An arginine in a loop, just ahead of a pair of helical leucines, marks the binding site on this BolA-like protein from Alveolata. The site continues along helices and across neighbouring strands, and the design facing it is a helical minibinder of 63 residues.

Target sequence, possibly a single domain of the protein: MFRSLVRMVDQEVVRKKLVDTLKPALLEVNDVSGGCGASYDALIVSDAFEGKRLLDRQRLVNDALKEELKDIHAFTMKCVTPAEWEKRKPS

Starting binder: MSPAEQLEELARKSQLFKLAVQREARSAGLSEATVERIDDAVEALHKVVLDPIEDAIEALRRQ

Predicted structure:
Amino acid sequence: MFRSLVRMVDQEVVRKKLVDTLKPALLEVNDVSGGCGASYDALIVSDAFEGKRLLDRQRLVNDALKEELKDIHAFTMKCVTPAEWEKRKPS
Amino acid sequence: MSPAEQLEELARKSQLFKLAVQREARSAGLSEATVERIDDAVEALHKVVLDPIEDAIEALRRQ
């Protein structure tokens, strides 16, 4: 495993915190930046989102990544339950 | 994209604005009290914007 020397957030720390907090059924974290300012797009499929409105789902993720978001330039996310994800799958 | 998917993307982008405001305020050399006021204001604004967007998404999904 190679870790680049970066001033941006380590992607593996982001993944670990999301796994530990949300126990996702599916987690995709993609670095969409040019490598200098960490920008990520994430798909997070978790039962933890059940019964929560979109803002509350975003807050749950933001709280989990509170320290990392201080250094991330842009972080977008799709936060869905497994049931919602199953309905949205391409056929 | 469906209209619901377009509104979902808009909701995702609204978080980018909030995070940018909070990040820039922390780096701007403002007093702690001023940073706190800006943070509170942007959190309140985000809720006001996002709640009706989610209501619209739900309505579109029911139709």

All structures here are computed, and each outcome reflects how a prediction model rates the interface, not a measurement.

That arginine is the target's R53, and the leucines are its L54 and L55. The binder's second helix starts out against these residues, while its first helix meets the target's strand residues A74, T76 and M77. Each round makes one mutation in the binder and compares the variant with the running best.

## Round 1: E58D

What follows from shortening a second-helix glutamate with E58D?

Result: Predicted binding is essentially unchanged, so the starting design remains the running best. The glutamate only grazes target R53, whereas the aspartate forms a salt bridge with it. Binder R12 loses its hydrogen bond to target T76, which may offset that addition.

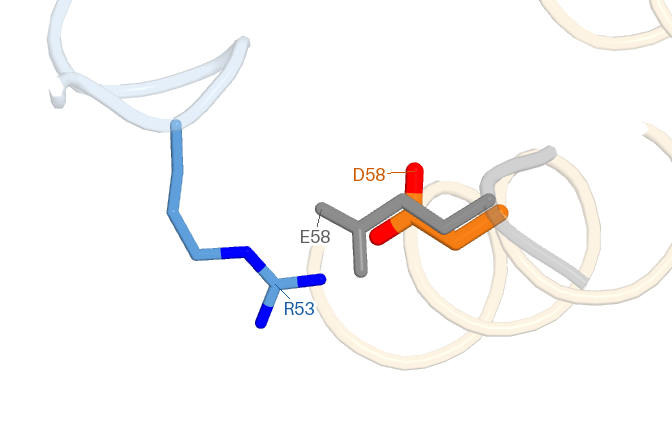
E58D beside target R53, with the old side chain gray, the new one orange and target residues blue. Only one of the repeated predictions is pictured each time, with dashes for its possible hydrogen bonds; the discussion ignores those that don't recur across predictions.

## Round 2: E54Q

How does the design respond when E54Q replaces a second-helix acid with its amide?

Result: Computed binding goes down sharply. Binder E54 rests against target R53 and L54, forming a salt bridge to the former and a hydrogen bond to the latter's backbone. The variant cannot be placed reliably on the target. Since glutamine is nearly the same size, the missing charge is the likely cause.

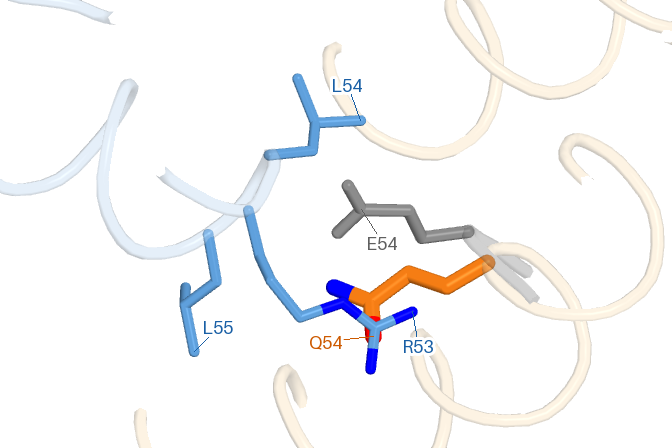
E54Q, laid onto the earlier design's pose, with target R53, L54 and L55.

## Round 3: L16F

L16F puts an aromatic ring on the first helix. What is the effect?

Result: The predicted loss is large. The leucine sits against target A74 and T76, and with phenylalanine no dependable binding arrangement emerges. Both side chains are hydrophobic, so the ring may be too bulky for this strand surface.

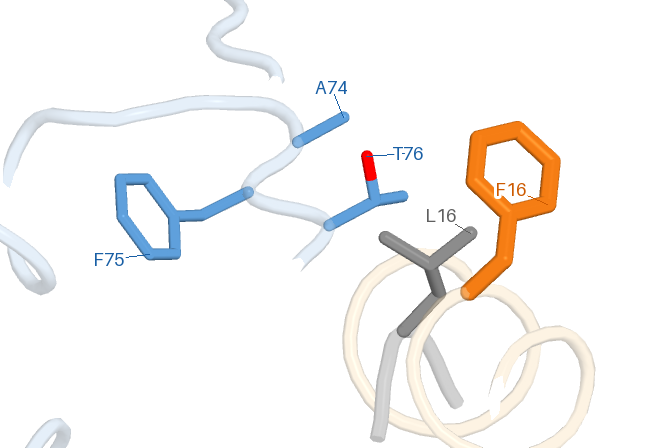
L16F with target A74, F75 and T76.

## Round 4: H46F

What happens when H46F exchanges a polar ring for a nonpolar one on the second helix?

Result: The variant is far inferior by the score. Histidine lies against target L55, and although phenylalanine seems a natural partner for leucine, the complex becomes uncertain. Histidine's smaller size or polarity may matter, but the contacts do not settle it.

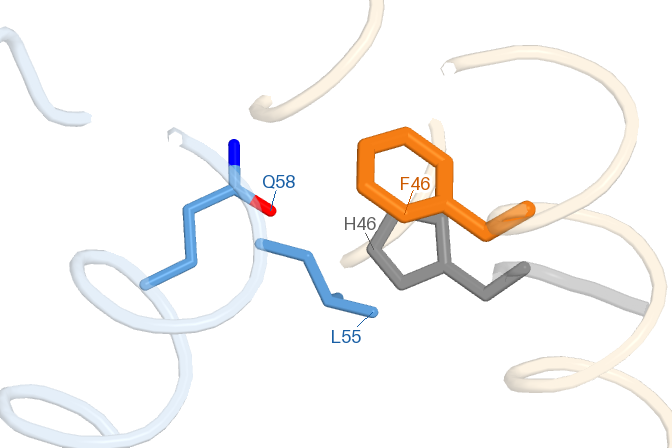
H46F, overlaid on the earlier design's pose, with target L55 and Q58.

## Round 5: E43N

How does E43N, a shorter and neutral side chain on the second helix, compare?

Result: Predicted binding is improved, and E43N joins the running best. The glutamate only brushes target R59, and the asparagine has no stable contact here. Elsewhere, binder Q15, L19 and R26 gain packing against target M77, A74 and K70 respectively, while binder K47 leaves target L55. The benefit appears indirect, perhaps from a reseating of the first helix.

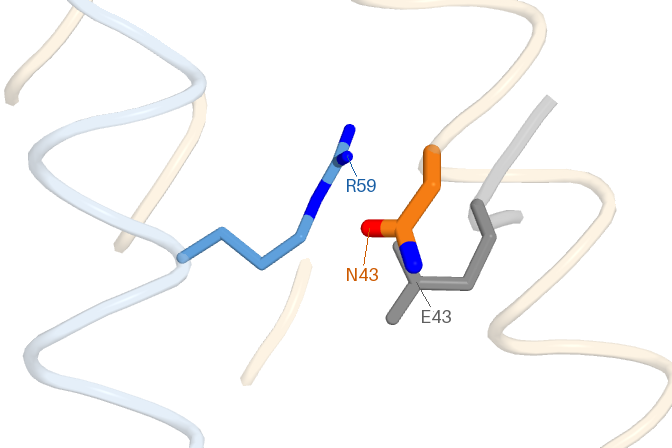
E43N with target R59.

## Round 6: R23Y

What does R23Y do by trading arginine for tyrosine on the first helix?

Result: Computed binding goes down. The arginine lies against target H73 and hydrogen-bonds to its backbone. Tyrosine settles against target D71 instead, which apparently does not replace that hold on the loop.

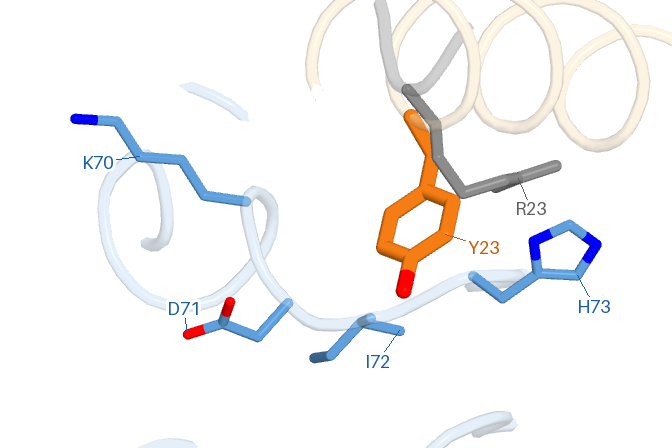
R23Y with target K70, D71, I72 and H73.

## Round 7: E32D

E32D shortens a second-helix side chain and keeps its charge. Does anything change?

Result: There is a predicted loss. The glutamate only skims target K70, and the aspartate has no lasting contact. Binder L19 loses its packing on target A74, and binder R26 no longer holds its charge near target K70. These shifts do not clearly explain the outcome.

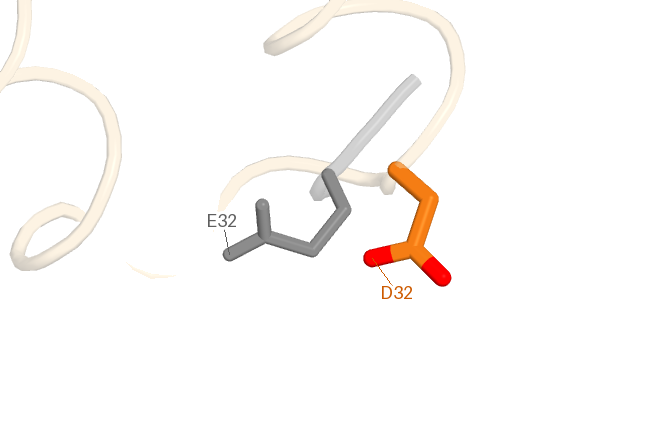
E32D, with the old binder laid onto the new pose and no target residue near enough to draw.

## Round 8: L19W

How does the first helix fare with the much larger side chain of L19W?

Result: Predicted binding is reduced. Tryptophan keeps the leucine's contacts with target L69, A74 and F75 and adds a hydrogen bond to the F75 backbone. Binder Q15 gains contacts with target Q58, T76 and M77 but loses its hydrogen bond to target N62, and binder L16 leaves target A74. The ring may fit at its neighbours' expense.

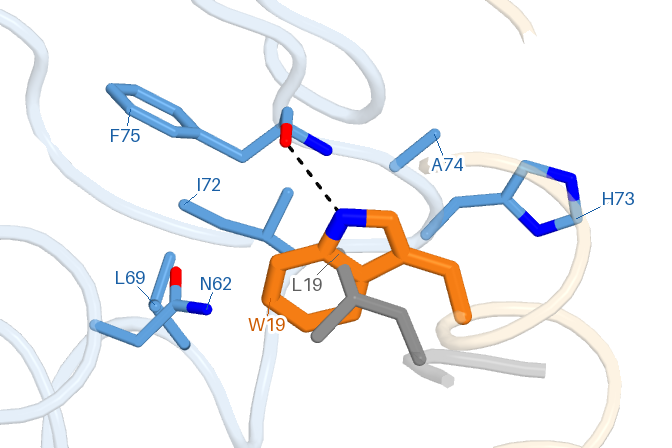
L19W with target N62, L69, A74 and F75 among the surrounding residues.

## Round 9: S14L

What comes of S14L, which turns a small polar first-helix residue into a hydrophobic one?

Result: Computed binding drops steeply. Serine only just reaches target Q58, and the leucine variant has no trustworthy placement. A small polar side chain may suit this spot beside the target's amide better than a hydrocarbon.

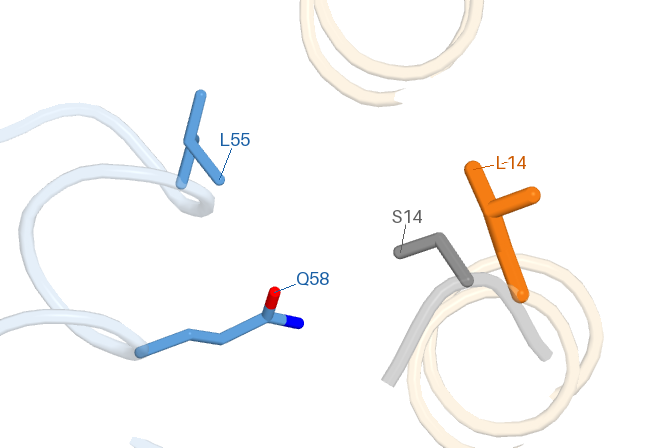
S14L with target L55 and Q58.

## Round 10: R26Q

R26Q removes a positive charge from the first helix. Which way does the prediction move?

Result: Predicted binding is greatly reduced. The arginine packs against target K70 despite their like charges, whereas glutamine hardly reaches it. Binder L19 also loses target A74, although binder Q15 and K47 gain packing on target Q58 and L55 respectively. The long side chain's packing may outweigh any repulsion.

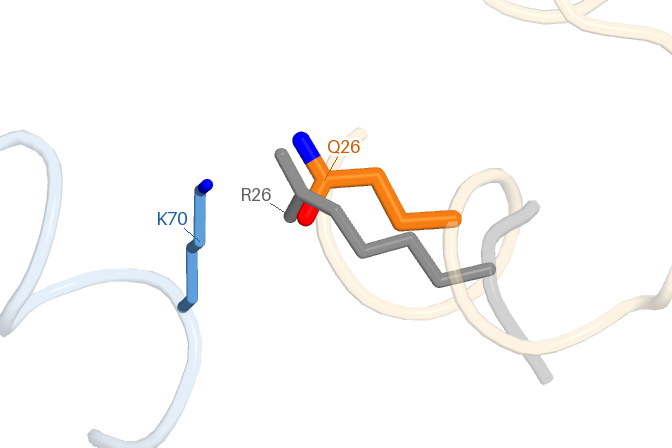
R26Q with target K70.

## Round 11: R23Q

What happens with R23Q, a flexible neutral amide in place of arginine?

Result: The variant is inferior by the score. Glutamine makes only glancing contact with target L69, K70, I72 and H73, losing the arginine's packing and backbone hydrogen bond at H73. Tyrosine loses these too, suggesting that this loop calls for arginine's reach and hydrogen-bond donors.

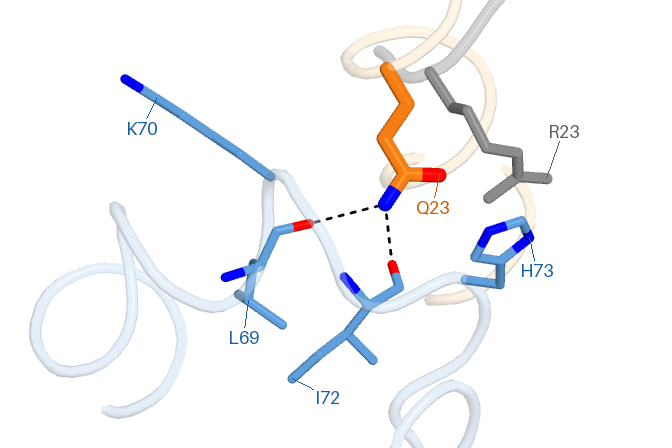
R23Q with target L69, K70, I72 and H73.

## Round 12: D55P

What is the effect of placing proline in the second helix with D55P?

Result: A large predicted loss follows. The aspartate forms a salt bridge with target R53, and the variant yields no reliable complex. Proline removes the charge and may also distort the helix, effects this round cannot separate.

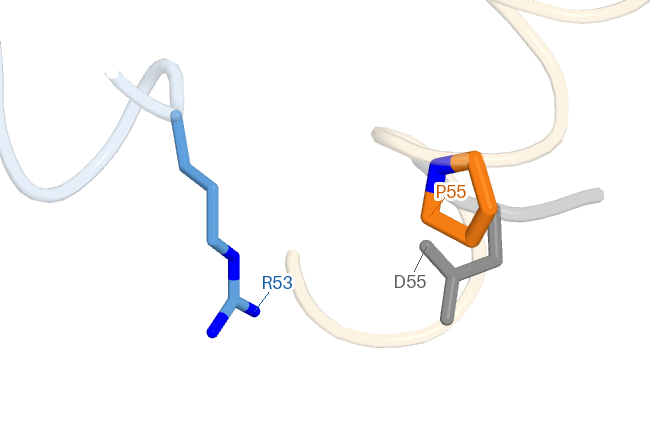
D55P with target R53.

## Round 13: D55E

D55E keeps the charge at that position and adds a methylene group. How does it compare?

Result: Computed binding falls a long way. Glutamate could in principle keep the salt bridge to target R53, yet the binder's placement becomes uncertain. Together with D55P, this suggests that aspartate's particular geometry matters and charge alone is not enough.

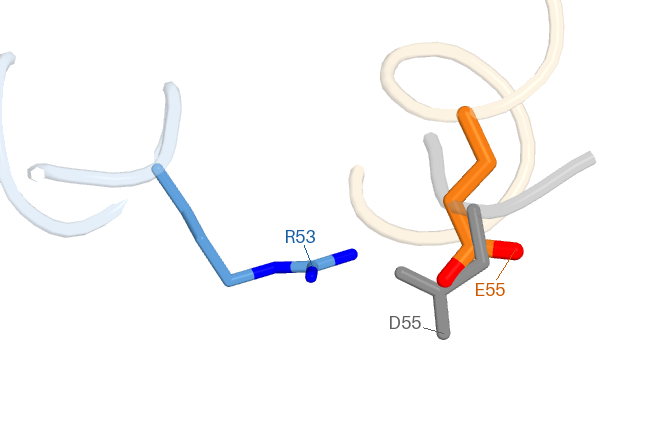
D55E with target R53.

## Round 14: Q15N

What follows when Q15N shortens an amide side chain on the first helix?

Result: Computed binding goes up, and Q15N is carried forward with E43N. Asparagine keeps the hydrogen bond to target N62 and the packing on target M77, and adds a hydrogen bond to the backbone of target F75. Linking the target's helix and strand plausibly explains the gain, even though binder L19 loses contact with target A74.

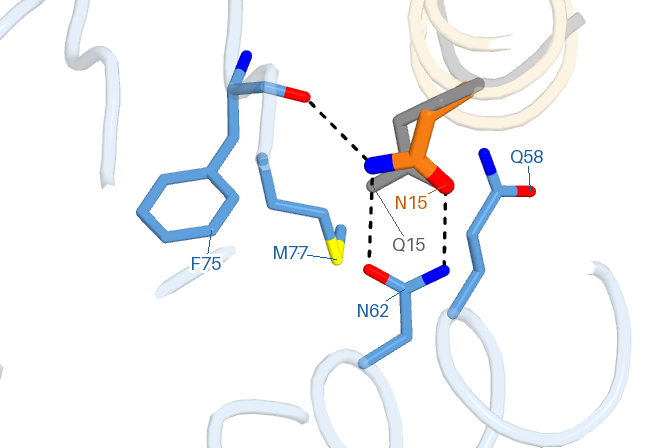
Q15N with target Q58, N62, F75 and M77.

## Round 15: E8Q

How does the design respond to E8Q, which neutralizes an acid early in the first helix?

Result: Predicted binding is much reduced. The glutamate forms salt bridges with target K78 and R88, whereas glutamine lies against target L54, as binder L7 now does. Binder R12, S14 and N15 lose hydrogen bonds to target M77, Q58 and F75 respectively. Without the charge, the helix seems to shift.

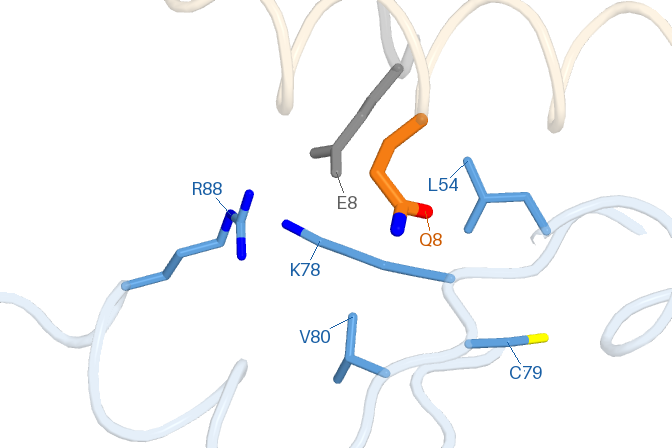
E8Q with target L54, K78, C79, V80 and R88.

## Round 16: R61E

R61E reverses a charge near the end of the second helix. What is the outcome?

Result: The variant is far inferior by the score. The arginine rests against target R88 despite the shared charge, while glutamate finds no steady partner. Binder R12 also loses its bonds to target D41 and M77, as does binder S14 to target Q58. Arginines can stack on each other, and such packing may help position the binder.

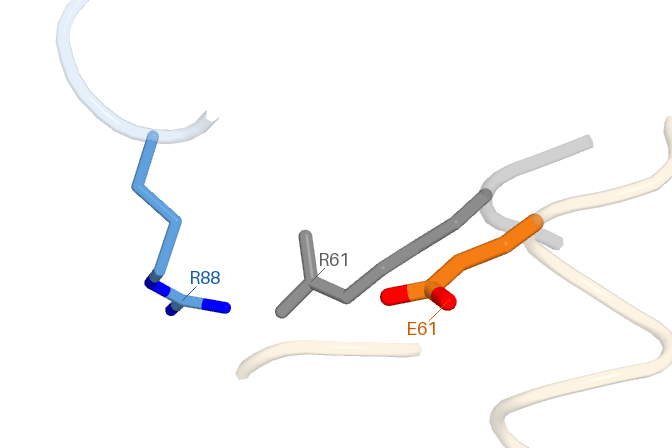
R61E with target R88.

## Round 17: E36D

What does E36D do by shortening another second-helix acid?

Result: There is a predicted gain, and E36D enters the running best. Neither side chain makes steady contact with the target, so the contacts do not explain the improvement.

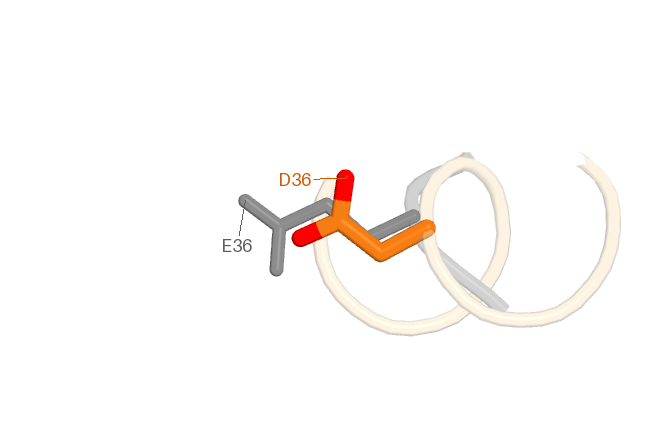
E36D, with no target residue close enough to draw.

## Round 18: K18R

How does K18R, one basic residue for another on the first helix, fare?

Result: Computed binding goes down. Lysine scarcely meets target N62, whereas arginine lies against target L55 and hydrogen-bonds to target Q58. The added contacts leave the loss unexplained, and show that more contact need not mean a better prediction.

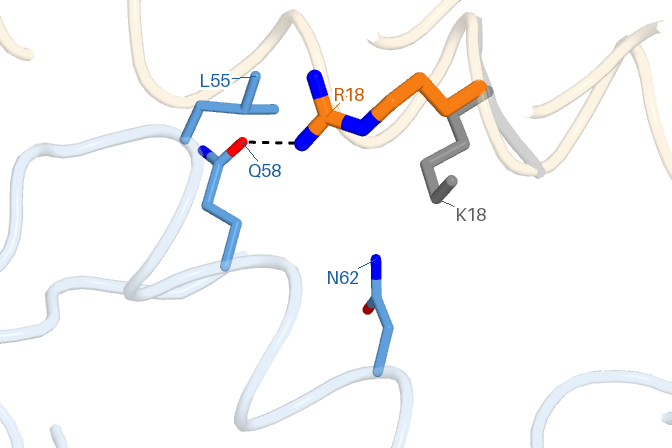
K18R with target L55, Q58 and N62.

## Round 19: S14A

What happens when S14A removes a hydroxyl from the first helix?

Result: Predicted binding is sharply reduced. In the running best, serine now hydrogen-bonds to target Q58, while alanine makes no stable contact. Target Q58 instead meets binder N15 and the backbone of binder A11, and binder R12 loses its hold on target D41 and M77. Leucine also lacks the hydroxyl, so both variants suggest that this group helps align the helix.

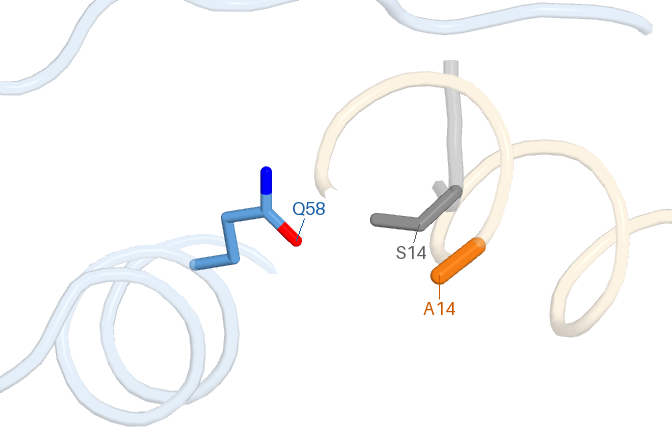
S14A with target Q58.

## What the target wants

The overall best design carries Q15N, E36D and E43N. It is far superior to the start by the score, and its interface is predicted with confidence.

Final binder: MSPAEQLEELARKSNLFKLAVQREARSAGLSEATVDRIDDAVNALHKVVLDPIEDAIEALRRQ

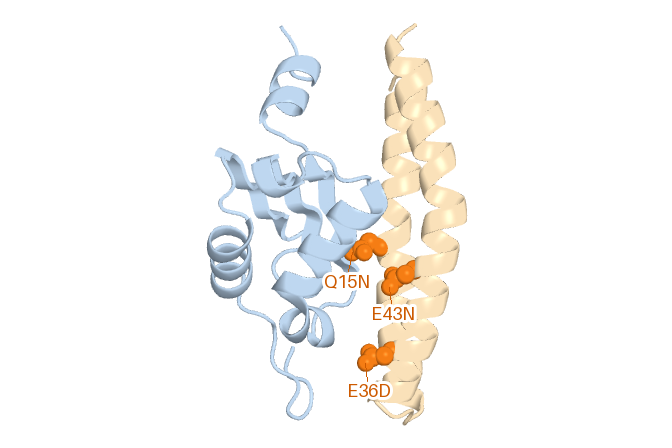
The final complex, with the target pale blue, the binder pale orange and the side chains changed by Q15N, E36D and E43N as orange spheres.

On the binder's second helix, the predictions favor acids around target R53, supplied by D51, E54, D55 and E58. Glutamate is preferred at 54 and aspartate at 55, while 58 accepts either. Binder H46 and L50 cover target L55, and binder N43 ends up against target R59. Aspartate is favored at 36 for no evident reason.

On the first helix, the predictions favor compact polar residues: serine at 14 for target Q58, and asparagine at 15 for target N62 and the F75 backbone. Leucines at 16 and 19 suit the target's strand surface, and arginines at 12 and 23 reach target D41 and H73 respectively. Binder E8 is also preferred to its amide, although its salt bridges are not among the final contacts.

The predictions argue against aromatic replacements at binder positions 16, 19, 23 and 46, and against arginine at 18. They also disfavor removing binder R26 or R61 merely because each sits near a positive charge on the target.